# A minibinder against HybE, position by position

A tryptophan juts from a loop at the binding site on HybE, amid methionines, prolines and aromatic rings that make the surface largely hydrophobic. The target is this [NiFe]-hydrogenase assembly chaperone from Rhodocyclales, and the binder is a 74-residue miniprotein with four helices. None of these binders has been made or assayed, so every structure and binding outcome is a computed prediction.

Target sequence: MGTPATVFADDPSAPVQAAFARIGRERMREVPLCHAGLSVETVGFTHWDGLWVGVLITPWAMNLMVLPGGSAAFAPVRVGHTVEWAFPSGAYAFMGHQEDGLGEYHYCPLFSPMEAFEDQAAARAVAEEVMQSLFAAPVAPATAPGGMDRRAFFRRALGRGAPA

Starting binder: GFSKEFLENIKDIKKDIKKMNLEELEEAFDDVVDYMEENGDFSDDPYLLLMILFALIDQNSEYSSEKRLLGIDQ

This is the structural model for those sequences.
């Protein structure tokens, strides 16, 4: 018998919201980067190709989030590495993170910090637009980031991050 | 949790990072990853810094996720 994997059969919005609200209260409260007028909110979590994809609004960032929904391709991503996930609008690079109470998730940054947003309604409206755009085919497709491993990309620039 | 020194300096650290060009951001990202792996330090300090660097790298790339999804460059 193998070790059970965490896979969300149902919309992960509630556990995601709970985990990040806890992070906000317990770990991010002291960080002076947080927008005082914003709170943790999940937007538009949708099951797609064995993944759950949605937007997470926090006082410190807005991220596109991917959680496992049954896809055999979903696996932990080591620190410094990225994985690409493809949607109708194109492919996006994600980093991974392991969070107690939630498991492995992948995130693609959209905003950090959140100073551009006047209030929660403004942030939510943008998050809703992101989810609509994610599933819309582009008129003239943007060049995707490519199938690059960001860790390998950074390593390939050898003289920049490698020990001498 | 975050160290006291990190919390006291994070605004200034972020200002310094925001002045970096893409090449400098990528080098800083690699340095943070190397630090974390070499020292076994996966605490909140380096993780928050890594998240900020990743966001800025994406923002300064030709194929920024924000710009592609929100149509800013259309």

Each trial makes one substitution in the binder and compares the variant with the incumbent, the best design up to that point.

## Helices 3 and 4 at the target's strands

Trial 1 is R68M. In helix 4, the binder's Arg68 lies against target Tyr92 and hydrogen bonds to the backbone of Ala91. The variant is predicted to behave as a binder equivalent to the incumbent, which stays. Met68 gives up the hydrogen bond but still rests on Tyr92, suggesting that a long nonpolar chain can stand in for the arginine.

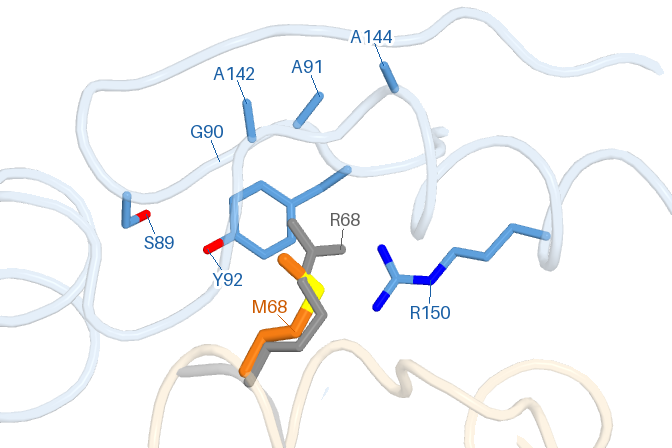
R68M near target Ala91 and Tyr92, with the old side chain gray, the new one orange and target residues blue. These views use one predicted model apiece and draw its polar contacts as dashes; the description keeps to bonds found in a majority of the models.

Trial 2, F54H, changes a helix 3 ring that spreads across target Thr82, Phe94, Met95, Tyr107 and Pro109. The predicted verdict is a loss. The binder shifts, and His54 retains only Met95 and Pro109. A smaller, more polar ring probably covers this hydrophobic patch less well.

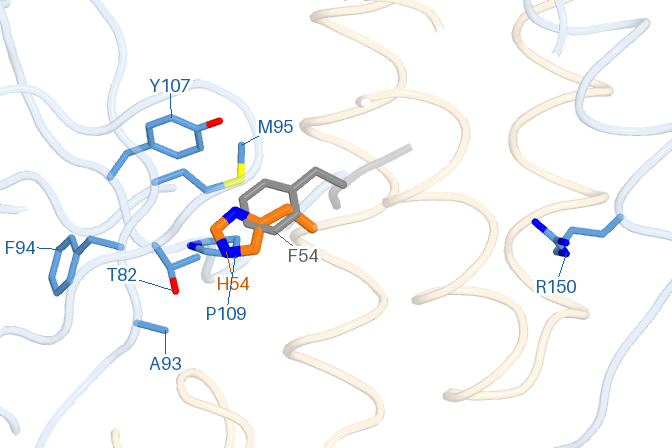
F54H among target Thr82, Phe94, Met95, Tyr107 and Pro109.

Trial 3 is L69A. The binder's Leu69, in helix 4, nestles among target Tyr92, Ser133 and Leu134, and its backbone hydrogen bonds to Ser133. The computed call is far worse. Ala69 holds no lasting contact, and as the binder moves, even its distant Phe2 and Leu7 lose partners. The leucine likely acts as an anchor that a methyl group is too short to replace.

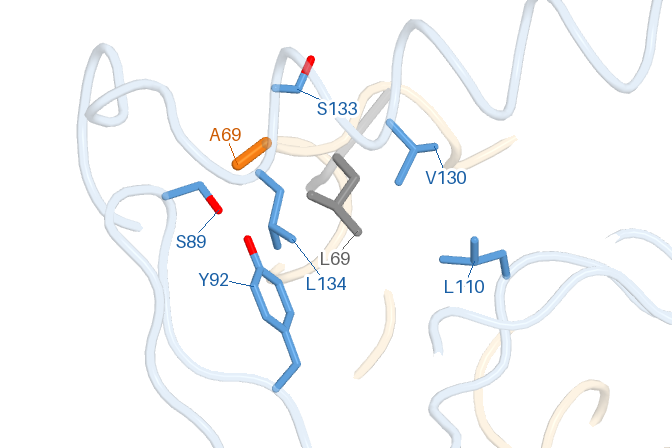
L69A beside target Tyr92, Ser133 and Leu134.

Trial 4, F54S, returns to the binder ring over the target patch around Met95 and Pro109. This variant is modelled as a worse binder than the incumbent. Ser54 keeps just those two residues, and the pose again changes. Histidine and serine differ greatly in size yet both fall short, which points to a need for nonpolar bulk.

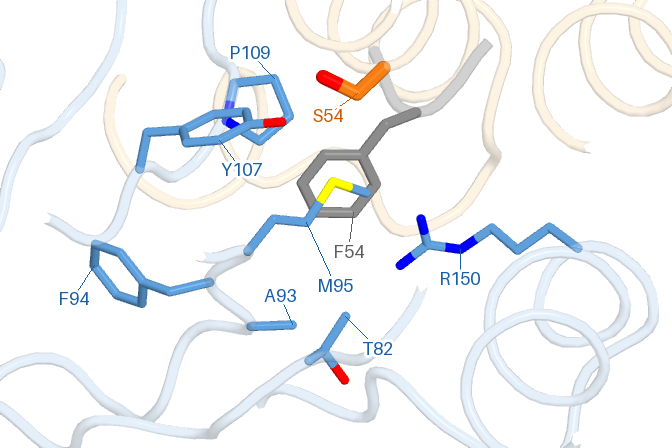
F54S with target Thr82, Phe94, Met95, Tyr107 and Pro109.

Trial 5, R68G, removes the binder side chain that meets target Ala91 and Tyr92. Predicted engagement with the target fades sharply. No reliable placement of the binder emerges, so there are no new contacts to read. Since methionine is tolerated, the missing charge is an unlikely cause. Glycine offers Tyr92 no side chain and may also loosen helix 4, which carries Leu69.

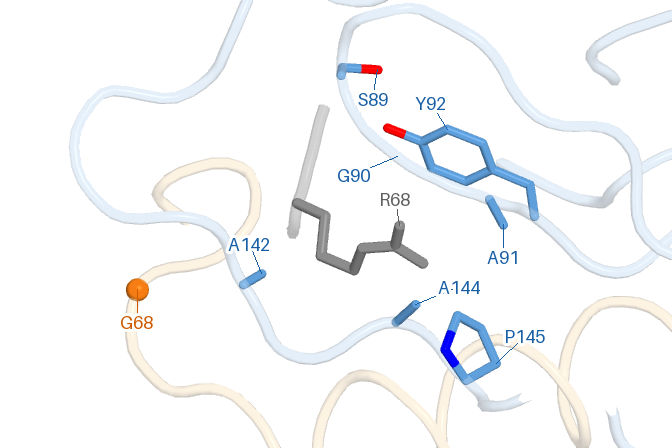
R68G laid onto the earlier design's pose, near target Ala91 and Tyr92.

## Polar residues around the rim

Trial 6 is E27D, in helix 2, where the binder's Glu27 only grazes target Arg160. The variant is expected to bind like the incumbent and is not kept. Asp27 has no persistent partner, and shortening so marginal a side chain seems to cost little.

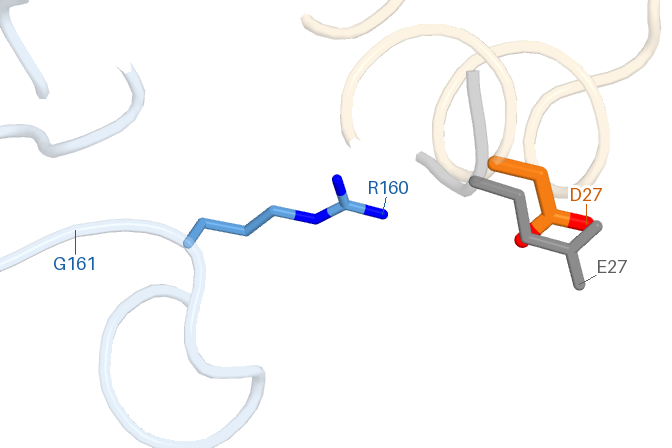
E27D near target Arg160 and Gly161.

Trial 7 is K14Y. From helix 1, the binder's Lys14 leans on target Leu33 and Pro113. The predicted verdict is a gain, and the variant becomes the incumbent. Tyr14 touches the same residues, so the identity of its partners does not explain the improvement. A flat, rigid ring plausibly fits against leucine and proline better than a flexible, charged chain does.

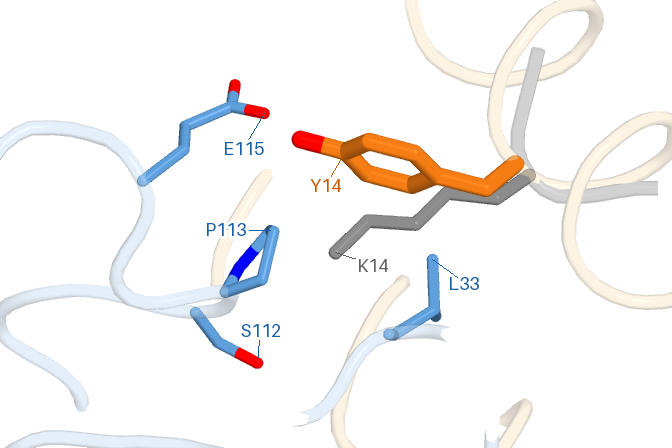
K14Y beside target Leu33, Pro113 and Glu115.

Trial 8, D44M, replaces a helix 3 aspartate that forms a salt bridge with target Arg27. The computed call is no real difference, and Asp44 stays. Met44 merely brushes target Ile23, Arg27 and Met28, while the binder resettles, gaining contacts with Val79 and Trp60 and dropping others. Either the salt bridge contributes little or the repacking offsets its loss.

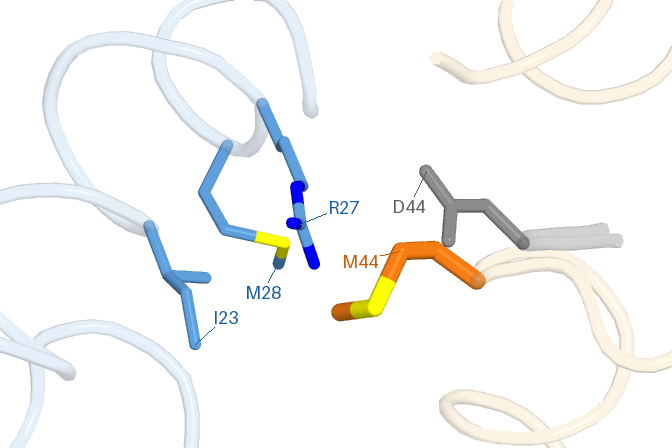
D44M near target Ile23, Arg27 and Met28.

Trial 9 is Q74L, at the binder's C-terminus, where Gln74 has no stable hold on the target. The variant is predicted to be about as good a binder as the incumbent. Leu74 finds no partner either, and added hydrophobicity presumably does little with nothing to bury it against.

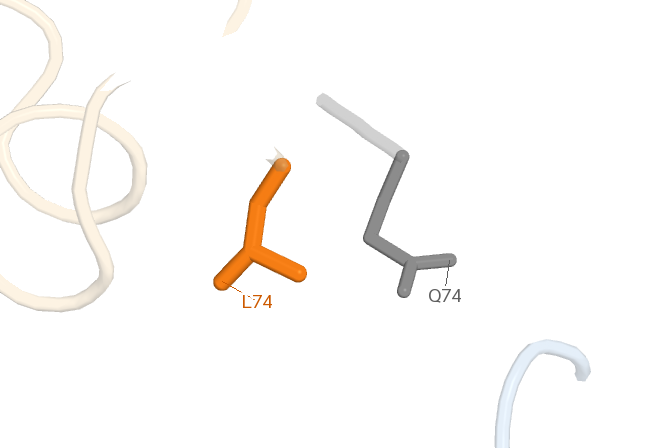
Q74L with the old binder laid onto the new pose and no target residue close enough to draw.

Trial 10, Q74K, puts a positive charge on the same unengaged tail. Predicted engagement remains steady. Lys74 forms no lasting contact, although target Glu129 is in the vicinity. The terminus may be too mobile to hold one, and Gln74 stays.

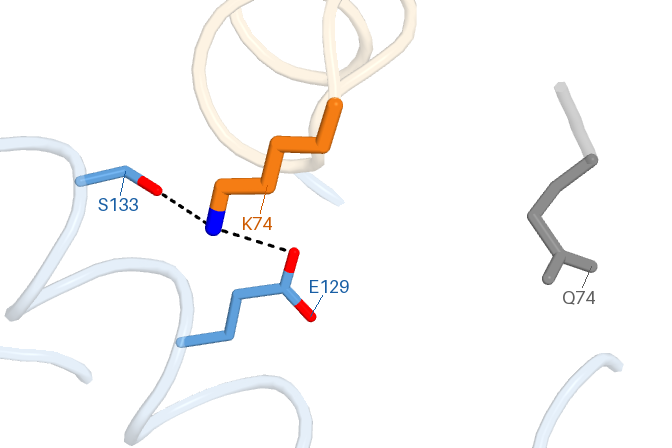
Q74K near target Glu129 and Ser133, with the old binder laid onto the new pose.

## The hydrophobic face from Met28 to Phe111

Trial 11 is L50M, in helix 3, where the binder's Leu50 rests on target Met95. The variant behaves in the prediction much like the incumbent and is set aside. Met50 keeps Met95 and also reaches Val79, and the binder's Tyr47 gains hydrogen bonds to target His97 and Tyr107. Contacts with Trp60 and Leu110 lapse elsewhere, so the changes may cancel.

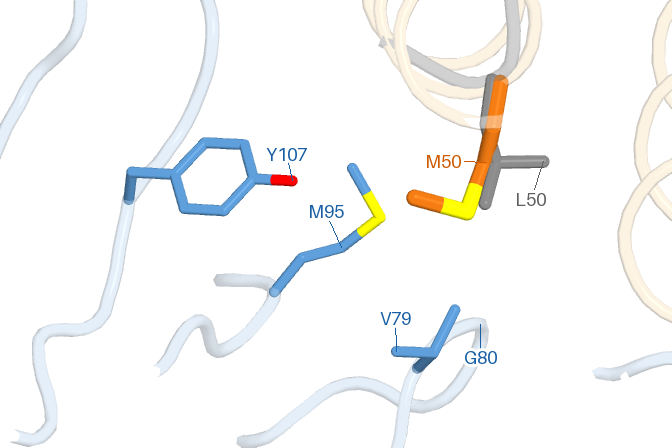
L50M near target Val79, Met95 and Tyr107, with the old binder laid onto the new pose.

Trial 12, L48K, alters a helix 3 leucine seated against target Met28 and Val31. The predicted verdict is a large loss. Lys48 only skims Met28 and Trp60, the binder is displaced, and its Met51 leaves Trp60. The likely problem is the cost of bringing a charge into nonpolar surroundings.

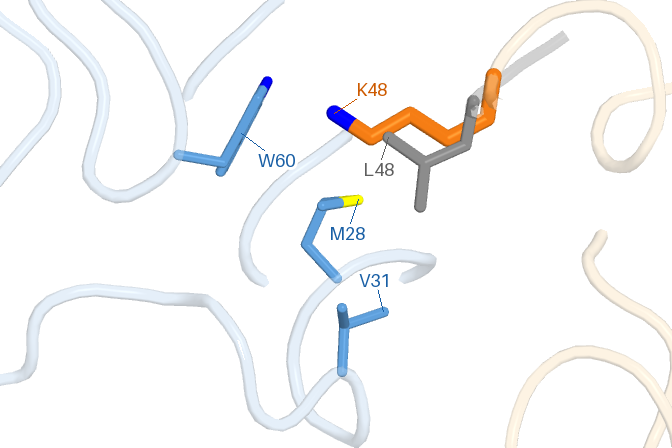
L48K among target Met28, Val31 and Trp60.

Trial 13 is E66F. The binder's Glu66, in helix 4, lies against target Leu110 and Phe111. The computed call is better, and the new incumbent carries both Tyr14 and Phe66. The new ring touches Phe111 alone. Helix 3 also repacks, with Met51 reaching target Pro109, Ile52 reaching Ser112 and Ala55 reaching Phe111, while Leu48, Leu50 and Phe54 each lose a partner. Trading a carboxylate for an aromatic ring probably suits this oily stretch, though the repacking may contribute too.

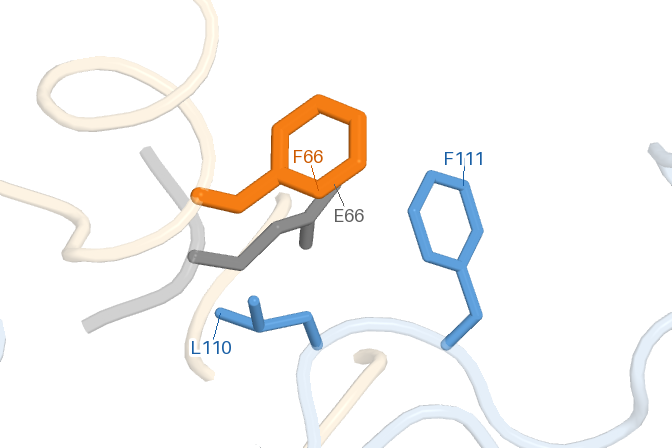
E66F beside target Leu110 and Phe111.

Trial 14 is D58L, at a helix 3 aspartate that has no consistent target contact in the incumbent. The variant is modelled as an equally good binder, and Asp58 stays. Leu58 lightly meets target Cys108 and Pro109. The pose shifts, moving the binder's Phe66 from Phe111 to Cys108 and separating Arg68 from Ala91 and Tyr92, while its Tyr63 takes up a hydrogen bond to Ala91. One set of contacts appears to substitute for another.

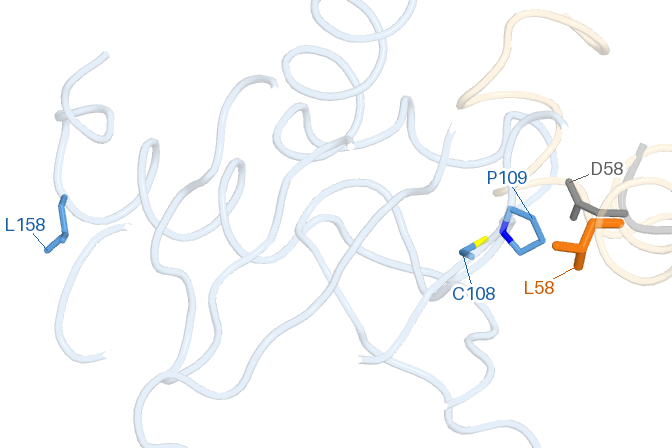
D58L near target Cys108, Pro109 and Leu158.

## Nonpolar side chains in and around the bundle

Trial 15, I17L, changes a helix 1 isoleucine that stays clear of the target. Engagement is expected to hold level, and the substitution is not adopted. Leu17 is likewise out of contact, and so conservative a swap probably leaves the helix much as it was.

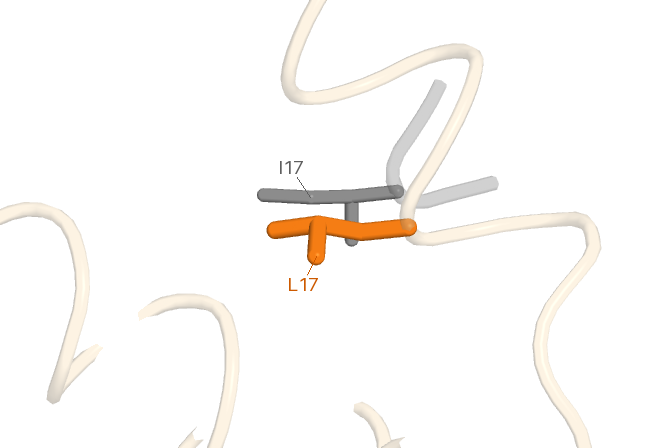
I17L, with no target residue close enough to draw.

Trial 16 is F42G, in the loop between helices 2 and 3, where the binder's Phe42 touches target Val79. The variant is predicted to behave as the incumbent's equal, and Phe42 stays. Gly42 loses that contact, and the salt bridge from binder Glu37 to target Arg78 also disappears. Both seem peripheral, and a loop generally accepts glycine more readily than a helix does.

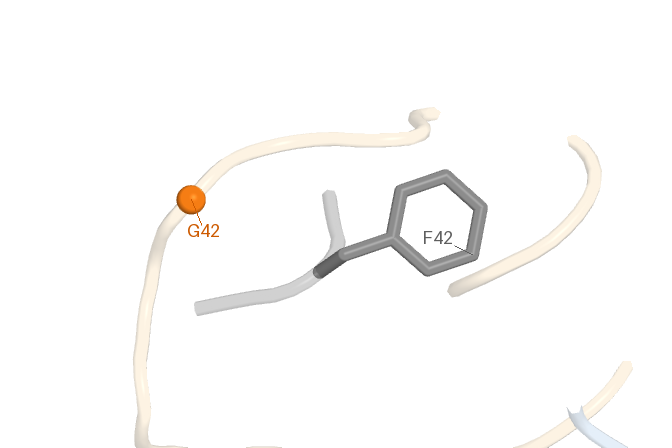
F42G with the old binder laid onto the new pose and no target residue close enough to draw.

Trial 17 is L69I. In the incumbent, Leu69 is surrounded by target Tyr92, Leu110, Val130, Ser133 and Leu134. The predicted verdict is a loss. Ile69 keeps Tyr92, Val130 and the backbone hydrogen bond to Ser133, but no longer reaches either leucine, and the binder shifts. Isoleucine matches leucine in size but branches closer to the backbone. Taken with the alanine result, this suggests a pocket that needs both bulk and the right shape.

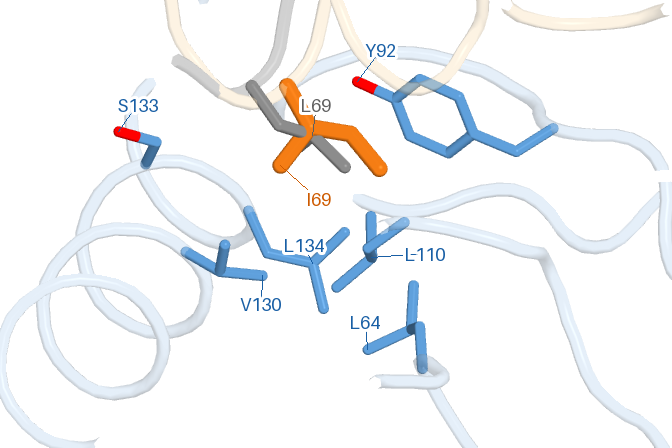
L69I among target Tyr92, Leu110, Val130, Ser133 and Leu134.

Trial 18, F29D, replaces a helix 2 ring that sits against target Met95. The computed call is far worse. The variant has no dependable bound pose, so contacts cannot explain the result. A carboxylate is presumably a poor partner for methionine, and losing the ring may also disturb the binder's own core.

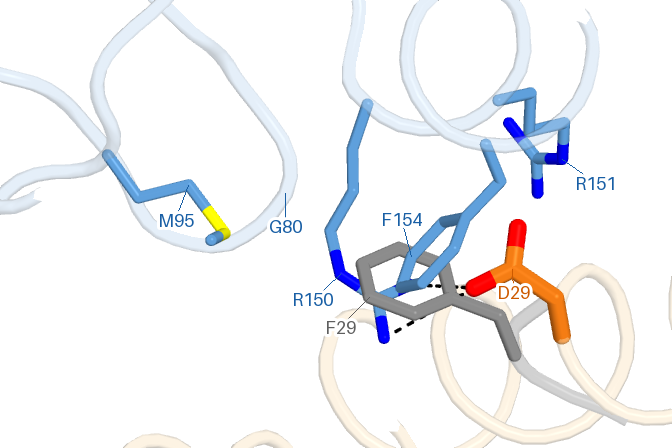
F29D near target Gly80, Met95 and Phe154.

## What HybE wants from a binder

The best design carries K14Y and E66F. It is predicted to bind far better than the starting design, with a confidently modelled interface.

Final binder: GFSKEFLENIKDIYKDIKKMNLEELEEAFDDVVDYMEENGDFSDDPYLLLMILFALIDQNSEYSSFKRLLGIDQ

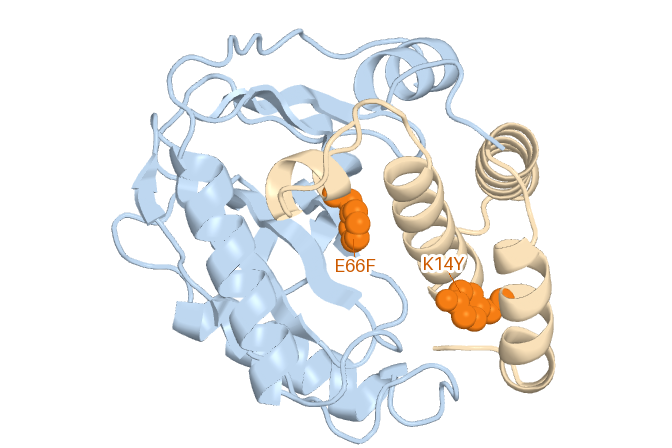
The whole final complex, with the target pale blue, the binder pale orange and the side chains that differ from the start as orange spheres.

The predictions favor keeping the binder's nonpolar anchors. Position 69 does best as leucine, filling the target pocket between Tyr92 and the helix bearing Val130 and Leu134. Phe54 covers target Met95 and Pro109, Phe29 also meets Met95, and Leu48 supplies an uncharged partner for Met28. Position 68 accepts a long side chain, either arginine or methionine.

They also favor aromatic rings where charged binder residues lie against hydrophobic target surface. Phe66 meets target Phe111, and Tyr14 covers Leu33 and Pro113, adding a hydrogen bond to Glu115 in the final model. Extra hydrophobicity at binder positions 44, 58 and 74 brings no predicted benefit, and the substitutions tried at 17, 27, 42 and 50 matter little.

The changes to avoid, on these predictions, are charge at binder positions 29 and 48, smaller polar residues at 54, glycine at 68, and a shorter or differently branched side chain at 69.